# Mutations in a minibinder designed against a Mitsuokella acetyltransferase

The target was an acetyltransferase from Mitsuokella, possibly a single domain of the protein, and the binder was a helical design of 66 residues.

Target sequence: MMQLAIYGAGSLGKNLYDVALRVNERDHRWTDIFFIDDIRQEHQFYQSQVHRLSEVQQMQEPVEAVVANGTPKDRKKMAEVLQQAGIALTNLIDPSAIIAPSAMFTGGGISILSYATVSSDAVVGENTLIQPYVHISHDVHVGANSVFSANVALGGKLQIGEECYFGLGAVIREELTIGARAIIGMGAVVLHDVDCDSIMVGNPARVLRKNETGEVFHR

Starting binder: MELSNRELARRFRDLYPHAPEFEREIYRPLLEDYPDGEPMTEEDAAIVRNFLAALERVRDFIERYS

Predicted structure:
């Protein structure tokens, strides 16, 4: 008698709710699907109820969760909050996604939205968000808490660190290393390795700035 | 069809608010470098052209999934 909690009652939350409905129609995994949000005052959002985290902790039936947030740092924090509350993360994969049999998922909290592909021998880390039409090519390894915005295309054999962000429509050449906490701006075309904490933009992509004192890029 | 560097600065300012919040944080310092619509340097113009082209290509996804 498992229930699904979607942590975050916003636009991504609605999208994940719709994915959950499609999964549940096929697999009957959950007796109820609801939202967790500690900020929102309303008790109803979209097509279900909103509960405070403390209310979920008091529930009699078991609950598993997904994180409905589009930034790596916030996803990581929200996943930690759920785990400290004793709520397990689960994977939520839209039925339209094409997942190779040899692909591996290392932990829960992975959300894969419509028409995404995860190819042969790819490895996807815990709590990673894969938005619609993302292509994860063969032998790509992705660390935990990463976010791939819609229509991102990854070449094969990429090594991608934890907490990376890939903006809408970014394209990454094969056989690169993308360091942890790298940020790839929307539409960027990445042709070379990316150091940790780099913010990359443009076609071809180049360093806009590093994760430092918050200095504005000037040259 | 390419915009002039002056037209580009205006279009950047007009379309920037429609990008997802995280993308706005990425590009905000660049927007602030051209407060009065001055012509962009060629380097900055190239970055902004890429950003705007991406925004136009994926606008439908932004409205549905961001």
């Amino acid at each position: 008698m498992m229930q699904l909690a979607i942590y975050g009652a916003g636009s991504l939350g609605k999208n994940l709710y719709d994915v959950a409905l499609r999964v549940n129609e096929r697999d009957h995994r959950w007796t109820d699907i609801f939202f967790i949000d500690d900020i929102r005052q309303e008790h109803q959002f979209y097509q279900s109820q909103v509960h405070r985290l403390s209310e979920v902790q008091q529930m009699q039936e078991p609950v598993e969760a997904v994180v409905a947030n589009g930034t790596p740092k916030d996803r990581k924090k929200m996943a930690e909050v759920l785990q400290q509350a004793g709520i397990a993360l689960t994977n939520l994969i839209d039925p339209s996604a094409i997942i190779a049999p040899s692909a591996m998922f290392t932990g829960g909290g992975i959300s894969i939205l419509s028409y995404a592909t995860v190819s042969s021998d790819a490895v996807v880390g815990e709590n990673t968000l894969i938005q619609p039409y993302v292509h994860i090519s063969h032998d790509v390894h992705v660390g935990a808490n990463s976010v791939f915005s819609a229509n991102v295309a990854l070449g094969g054999k990429l090594q991608i660190g934890e907490e990376c962000y890939f903006g809408l429509g970014a394209v990454i050449r094969e056989e690169l290393t993308i360091g942890a906490r790298a940020i790839i701006g929307m539409g960027a075309v990445v042709l070379h390795d990316v150091d940790c904490d780099s913010i990359m933009v443009g076609n071809p992509a180049r360093v806009l700035r590093k994760n430092e004192t918050g200095e504005v890029f000037h040259r | 069809m390419e915009l002039s560097n002056r037209e580009l600065a205006r279009r950047f300012r007009d379309l920037y608010p429609h990008a997802p919040e995280f993308e706005r944080e990425i590009y905000r310092p660049l927007l602030e470098d051209y407060p009065d619509g001055e012509p962009m340097t060629e380097e900055d113009a190239a970055i902004v052209r890429n950003f705007l082209a991406a925004l136009e290509r994926v606008r439908d996804f932004i409205e549905r999934y961001s």

The site consisted mostly of target loops and strands, with hydrophobic residues such as L168, I183, M186 and V201 alongside Y165, N151, R206 and R209. The binder faced it with helices 2 and 3. All structures and binding outcomes here were computed, not measured. Each variant was compared with the baseline, the best design up to that point.

## Variant 1: F51K

Binder F51, in helix 3, rested against target M186. With lysine there, computed binding went down sharply, and the baseline was kept. The variant could not be placed on the target with confidence. A charged side chain probably made a poor partner for the nonpolar methionine.

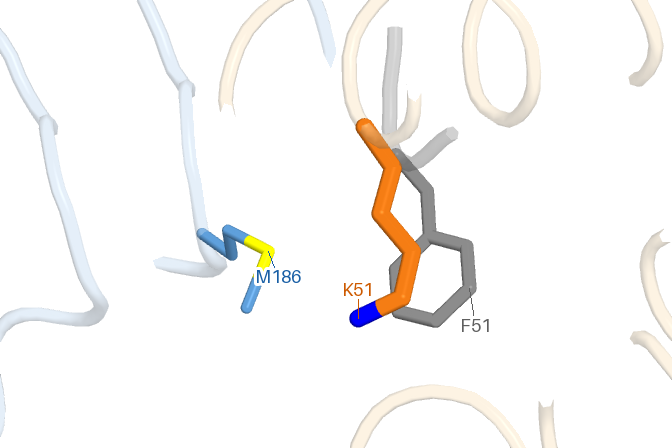
F51K near target M186, with the old side chain gray, the new one orange and target residues blue. Throughout, dashed lines are the polar contacts of just the one model drawn; some don't hold up in repeat predictions, and the text doesn't count them.

## Variant 2: D14E, R57A and V58F

Binder D14, in helix 1, had no lasting target contact. In helix 3, R57 grazed target G187 and V58 lay against target L168. Predicted affinity rose, and this variant became the baseline. E14 and A57 made no stable contacts, while F58 covered target N151 and G169 as well as L168. The larger ring plausibly filled space that valine left open, although it was not tested alone.

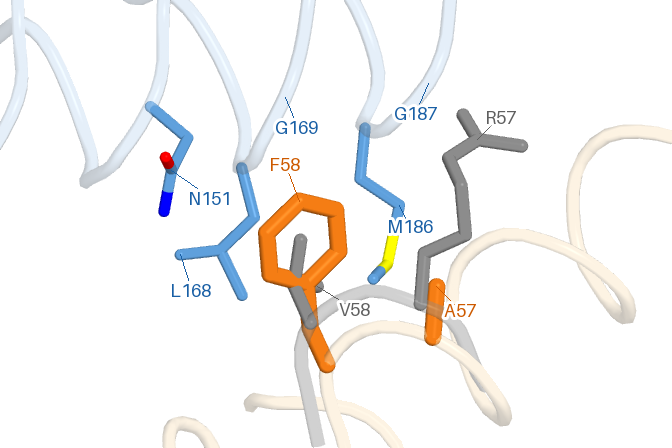
V58F and R57A with target N151, L168, G169, M186 and G187.

## Variant 3: E21K, E25R and I26K

In binder helix 2, E21 had no regular partner, E25 touched target F217, and I26 leaned on target I183. The backbones of both E25 and I26 hydrogen-bonded to target R209. The variant ranked far lower and was dropped. No reliable pose emerged. Added positive charge near R209 and the loss of a hydrophobic side chain were both possible causes.

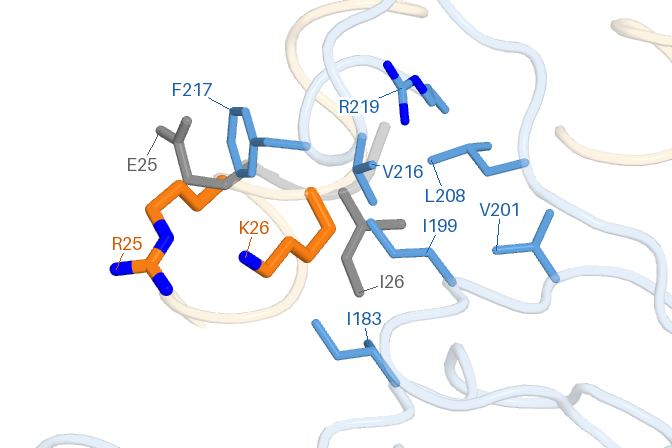
I26K and E25R among target residues including I183, I199, V201 and F217.

## Variant 4: F58H

Binder F58 spanned target N151, L168 and G169. Predicted binding was stronger with histidine, which was carried forward. H58 kept those contacts and added a hydrogen bond to N151, which binder F61 now also touched. A ring with polar nitrogens appeared to suit a patch where an amide adjoined a leucine.

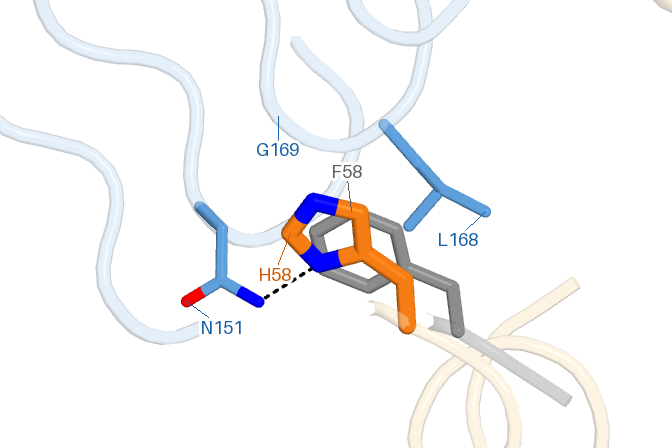
F58H with target N151, L168 and G169.

## Variant 5: I47W and F61I

In binder helix 3, I47 contacted target V201, and F61 lay across target Y133, A150 and N151. Predicted affinity fell steeply, so neither mutation was kept. W47 extended to target R206 and L208, but I61 retained only A150, and binder H58 lost target G169. The bulky tryptophan may have displaced the helix, or the branched isoleucine may have lacked reach.

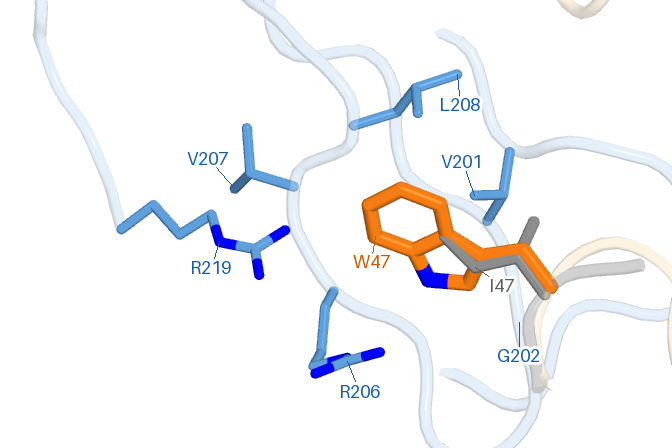
I47W beside target residues including V201, R206 and L208.

## Variant 6: F22L and F61L

Binder F22, in helix 2, met target T71, Y165 and I183, while F61 met target Y133, A150 and N151. Computed binding went up, and both leucines entered the baseline. L61 preserved the phenylalanine's contacts, and L22 exchanged I183 for target F217. Binder I26 also reached F217, and E25 hydrogen-bonded to its backbone. Helix 2 may have settled more closely against this part of the target, but neither mutation could be credited separately.

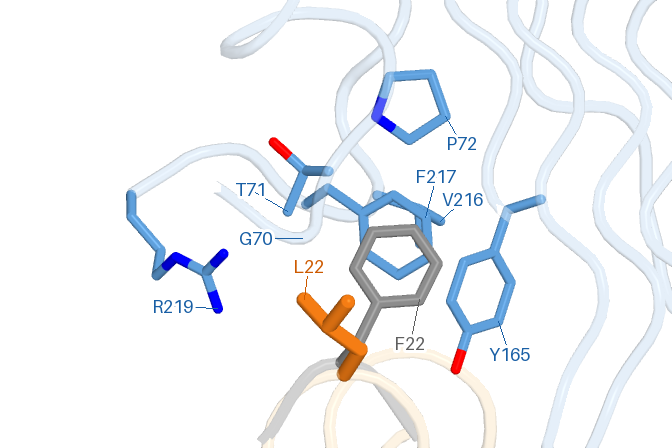
F22L with target residues including T71, Y165 and F217.

## Variant 7: T41P and A57R

Neither binder T41, in a loop, nor A57 had a persistent target contact. The ranking hardly moved, and the baseline stood. P41 and R57 likewise found no partner, consistent with both lying outside the interface.

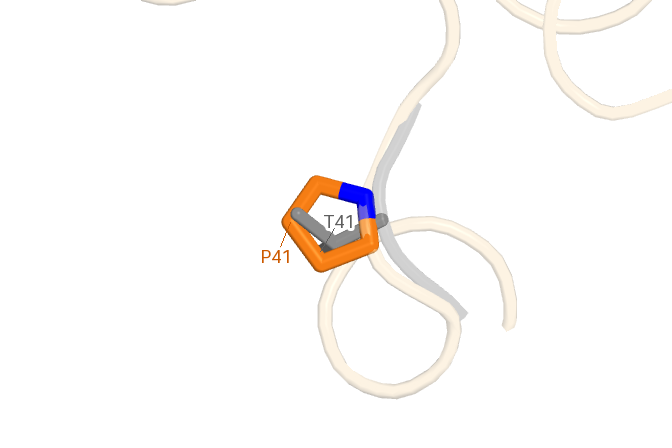
T41P, with no target residue near enough to be drawn.

## Variant 8: E25P and F51R

Binder E25 lay against target F217 and hydrogen-bonded to its backbone, while F51 contacted target M186. Predicted binding was much weaker, and the pair was discarded. P25 touched target R219 instead of F217, and R51 stayed beside M186. Binder I26 lost target Y165, and H58 no longer packed against target N151. Proline could have distorted helix 2, and arginine again put a charge beside the methionine.

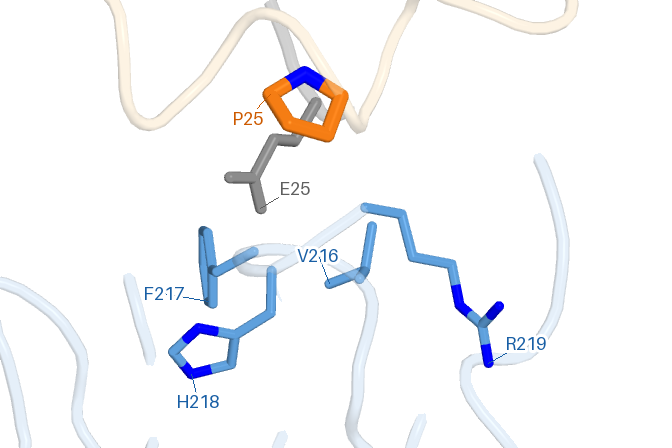
E25P near target V216, F217, H218 and R219.

## Variant 9: H18A and L55I

Binder H18, in helix 1, had no stable target contact, and L55, in helix 3, touched target M186. Predicted affinity was essentially unchanged, leaving the baseline in place. A18 stayed off the target and I55 kept the methionine contact, which binder P20 and I62 joined. Position 55 apparently accepted another hydrophobic residue of the same size.

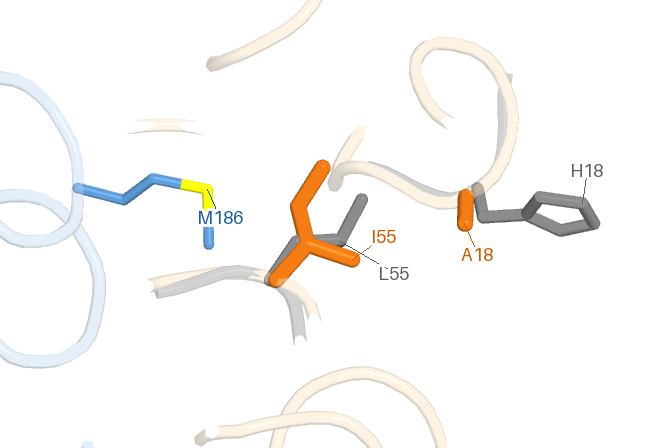
L55I and H18A, shown with target M186.

## Variant 10: I26M and L55Q

Binder I26 nestled against target Y165, I183 and F217, and L55 against target M186. This variant ranked lower and was set aside. M26 kept I183 and the backbone bond to target R209, but traded the aromatic partners for target G185 and I199. Binder E23 lost its hydrogen bond to Y165, and E25 lost F217. Q55 still touched M186. Either the rearrangement around helix 2 or the polar amide beside methionine could have been responsible.

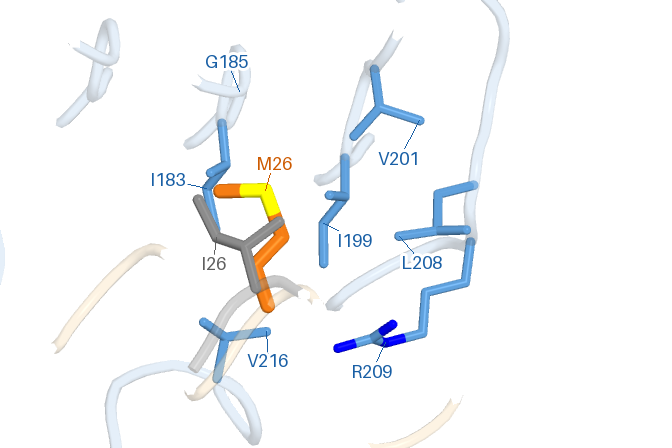
I26M among target residues including I183, G185, I199 and R209.

## Variant 11: Y65V

Binder Y65, at the end of helix 3, contacted target N15 and P132. Computed binding went down with valine, so tyrosine stayed. V65 only brushed N15, and the distant hydrogen bond from binder E25 to target F217 disappeared. Valine was probably too short to hold this end of the interface.

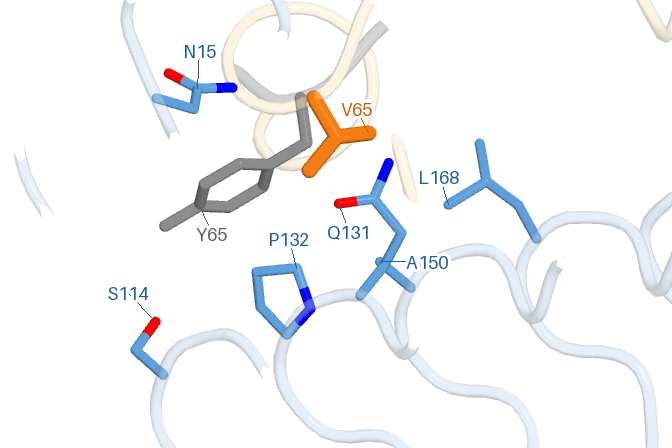
Y65V with target residues including N15, Q131 and P132.

## Variant 12: E25K, L55A and R64H

Binder E25 engaged target F217, L55 rested on target M186, and R64 made marginal contact with target N15. A large fall in predicted affinity followed, and the baseline was retained. H64 gained a hydrogen bond to N15, but A55 scarcely reached M186, and K25 lost F217, its backbone bonding to target R209 instead. Binder L22, I26 and L61 also lost contacts. The diminished hydrophobic packing likely outweighed the new hydrogen bonds.

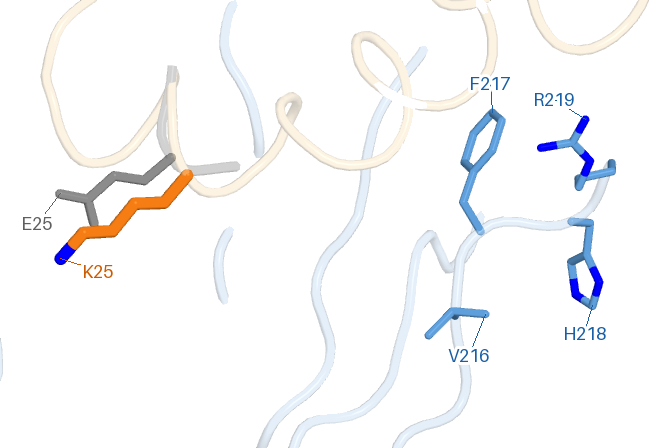
E25K near target V216, F217, H218 and R219.

## Variant 13: L15E and E43D

Binder L15, in helix 1, had no consistent target contact, and E43, in helix 3, lay alongside target R206. Computed binding stayed about level, and neither mutation was adopted. E15 remained away from the target. D43 formed a salt bridge with R206 to no evident benefit, perhaps because water competes for exposed charges.

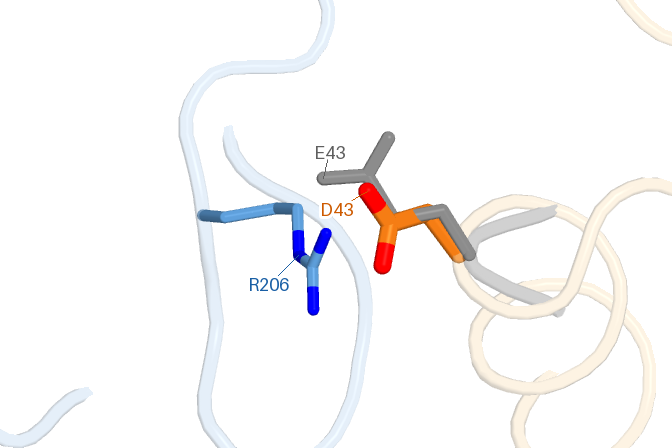
E43D with target R206.

## Variant 14: I62K

Binder I62, in helix 3, only skimmed target L168 and M186. Lysine made predicted binding far weaker and was not kept. K62 lay against L168, while in helix 2, binder L22 lost target T71, I26 lost target F217, and E25 lost its hydrogen bond to F217. Isoleucine's light contacts did not explain so large an effect. A charge beside this hydrophobic patch may have shifted the whole binder.

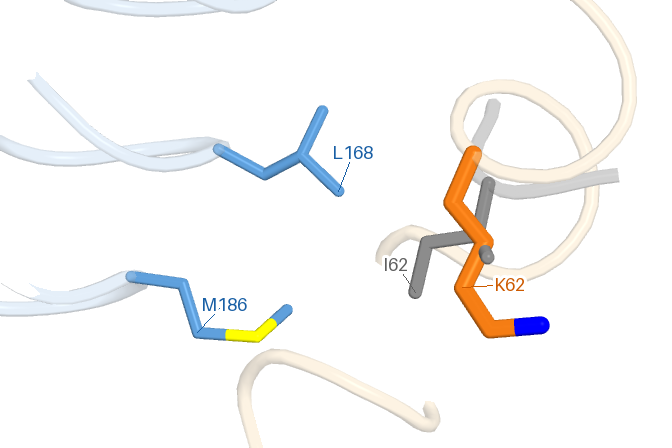
I62K with target L168 and M186.

## Variant 15: E43D

Binder E43, the neighbor of target R206, was here mutated alone. The variant ranked about equal to the baseline, which was kept. D43 again made the salt bridge, suggesting that either acidic residue served.

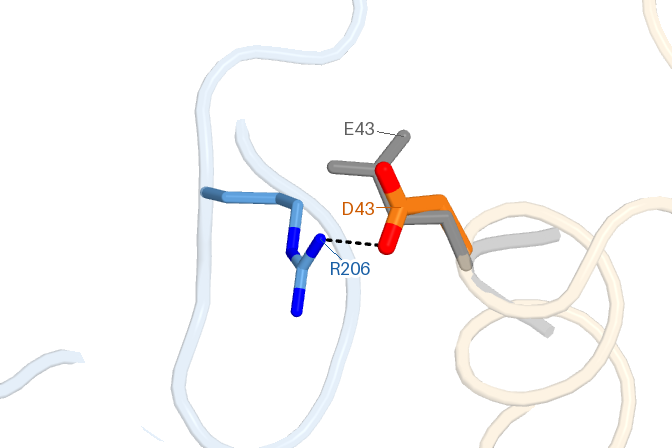
E43D beside target R206.

## Variant 16: I47V

Binder I47 touched target V201 and R206. Predicted affinity held roughly steady with valine, and isoleucine remained. V47 kept only V201, while binder Y27 gained target G185 and N50 gained target N203. A compact hydrophobic residue against V201 seemed sufficient.

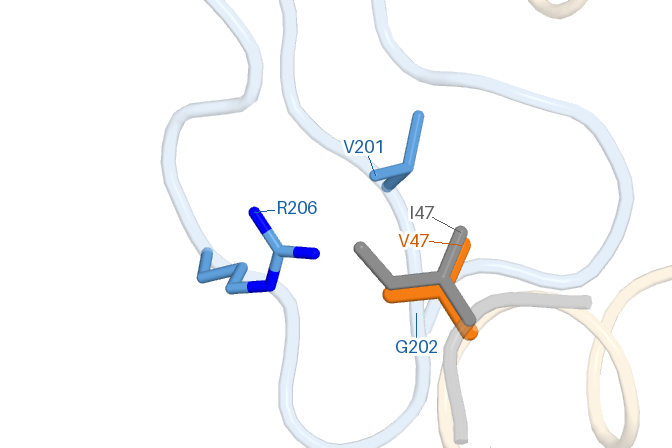
I47V with target V201, G202 and R206.

## Variant 17: A57R

Binder A57 had no lasting target contact. Restoring the original arginine left computed binding much the same, and the baseline did not change. R57 found no stable partner either, which suggested that R57A had contributed little to variant 2.

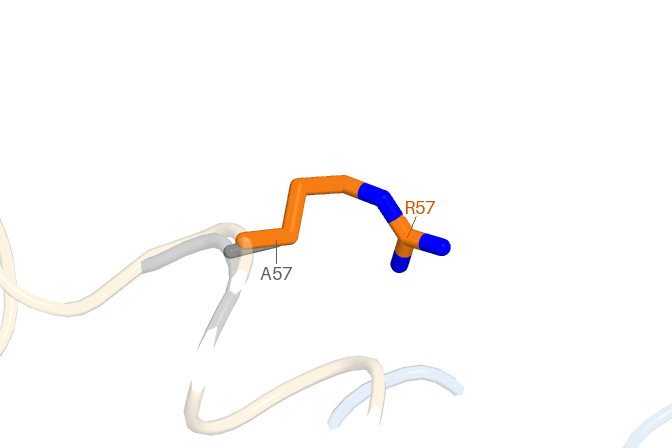
A57R, with no target residue close enough to be shown.

## Variant 18: L22I, F51S and Y65L

Binder L22 contacted target T71, Y165 and F217, while F51 met target M186 and Y65 met target N15 and P132. The combination ranked much lower and was dropped. I22 touched Y165 and target I183, S51 remained by M186, and L65 moved to target Y133. Binder E25 lost F217, and I26 lost Y165. Removing aromatic bulk from helix 3 was a plausible cause, though the individual effects could not be separated.

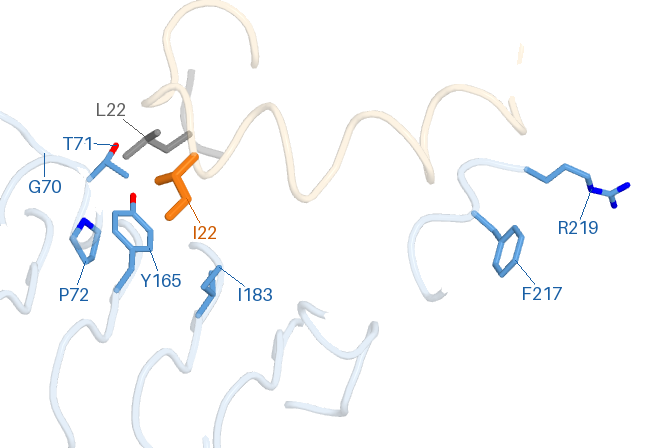
L22I among target residues including T71, Y165, I183 and F217.

## The final design

The best design was variant 6, which differed from the start by D14E, F22L, R57A, V58H and F61L. Its predicted binding was far stronger than that of the starting binder, and its interface was modeled with confidence.

Final binder: MELSNRELARRFRELYPHAPELEREIYRPLLEDYPDGEPMTEEDAAIVRNFLAALEAHRDLIERYS

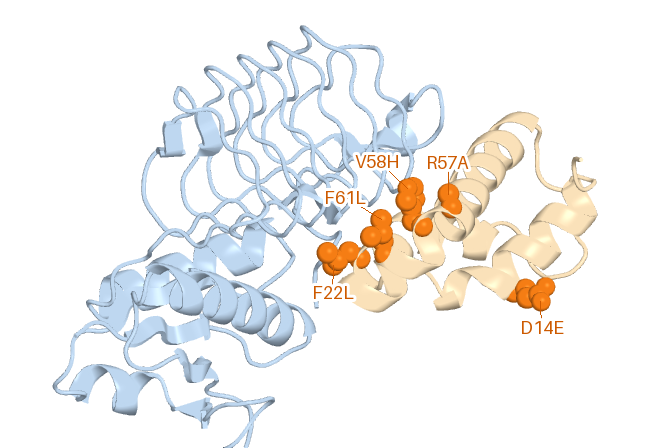
The final complex, with the target pale blue, the binder pale orange and side chains that differ from the start as orange spheres.

## What the predictions favored for this target

The predictions favored hydrophobic cover for target M186, supplied by binder F51, A54 and L55, with isoleucine tolerated at 55. Nearby, they preferred a hydrogen-bonding ring, histidine, at binder position 58 against target N151 and L168. The rest of helix 3 was served by isoleucine or valine at 47 against target V201, either acid at 43 beside target R206, leucine at 61 against target Y133 and A150, and tyrosine at 65 against target N15 and P132.

In helix 2, the favored arrangement placed binder L22 and I26 against target Y165 and F217, with hydrogen bonds from binder E23 to Y165 and from E25 to the F217 backbone. Binder positions 15, 18, 41 and 57 tolerated the substitutions tried.

The predictions most clearly disfavored lysine at binder position 51 or 62, and also disfavored shortening Y65 to valine. Replacing E25 or I26, or making position 55 small or polar, accompanied weaker predicted binding, though only in combination with other mutations. Extra polar contacts did not by themselves ensure higher predicted affinity; the one that accompanied a gain on its own, at position 58, left the surrounding packing intact.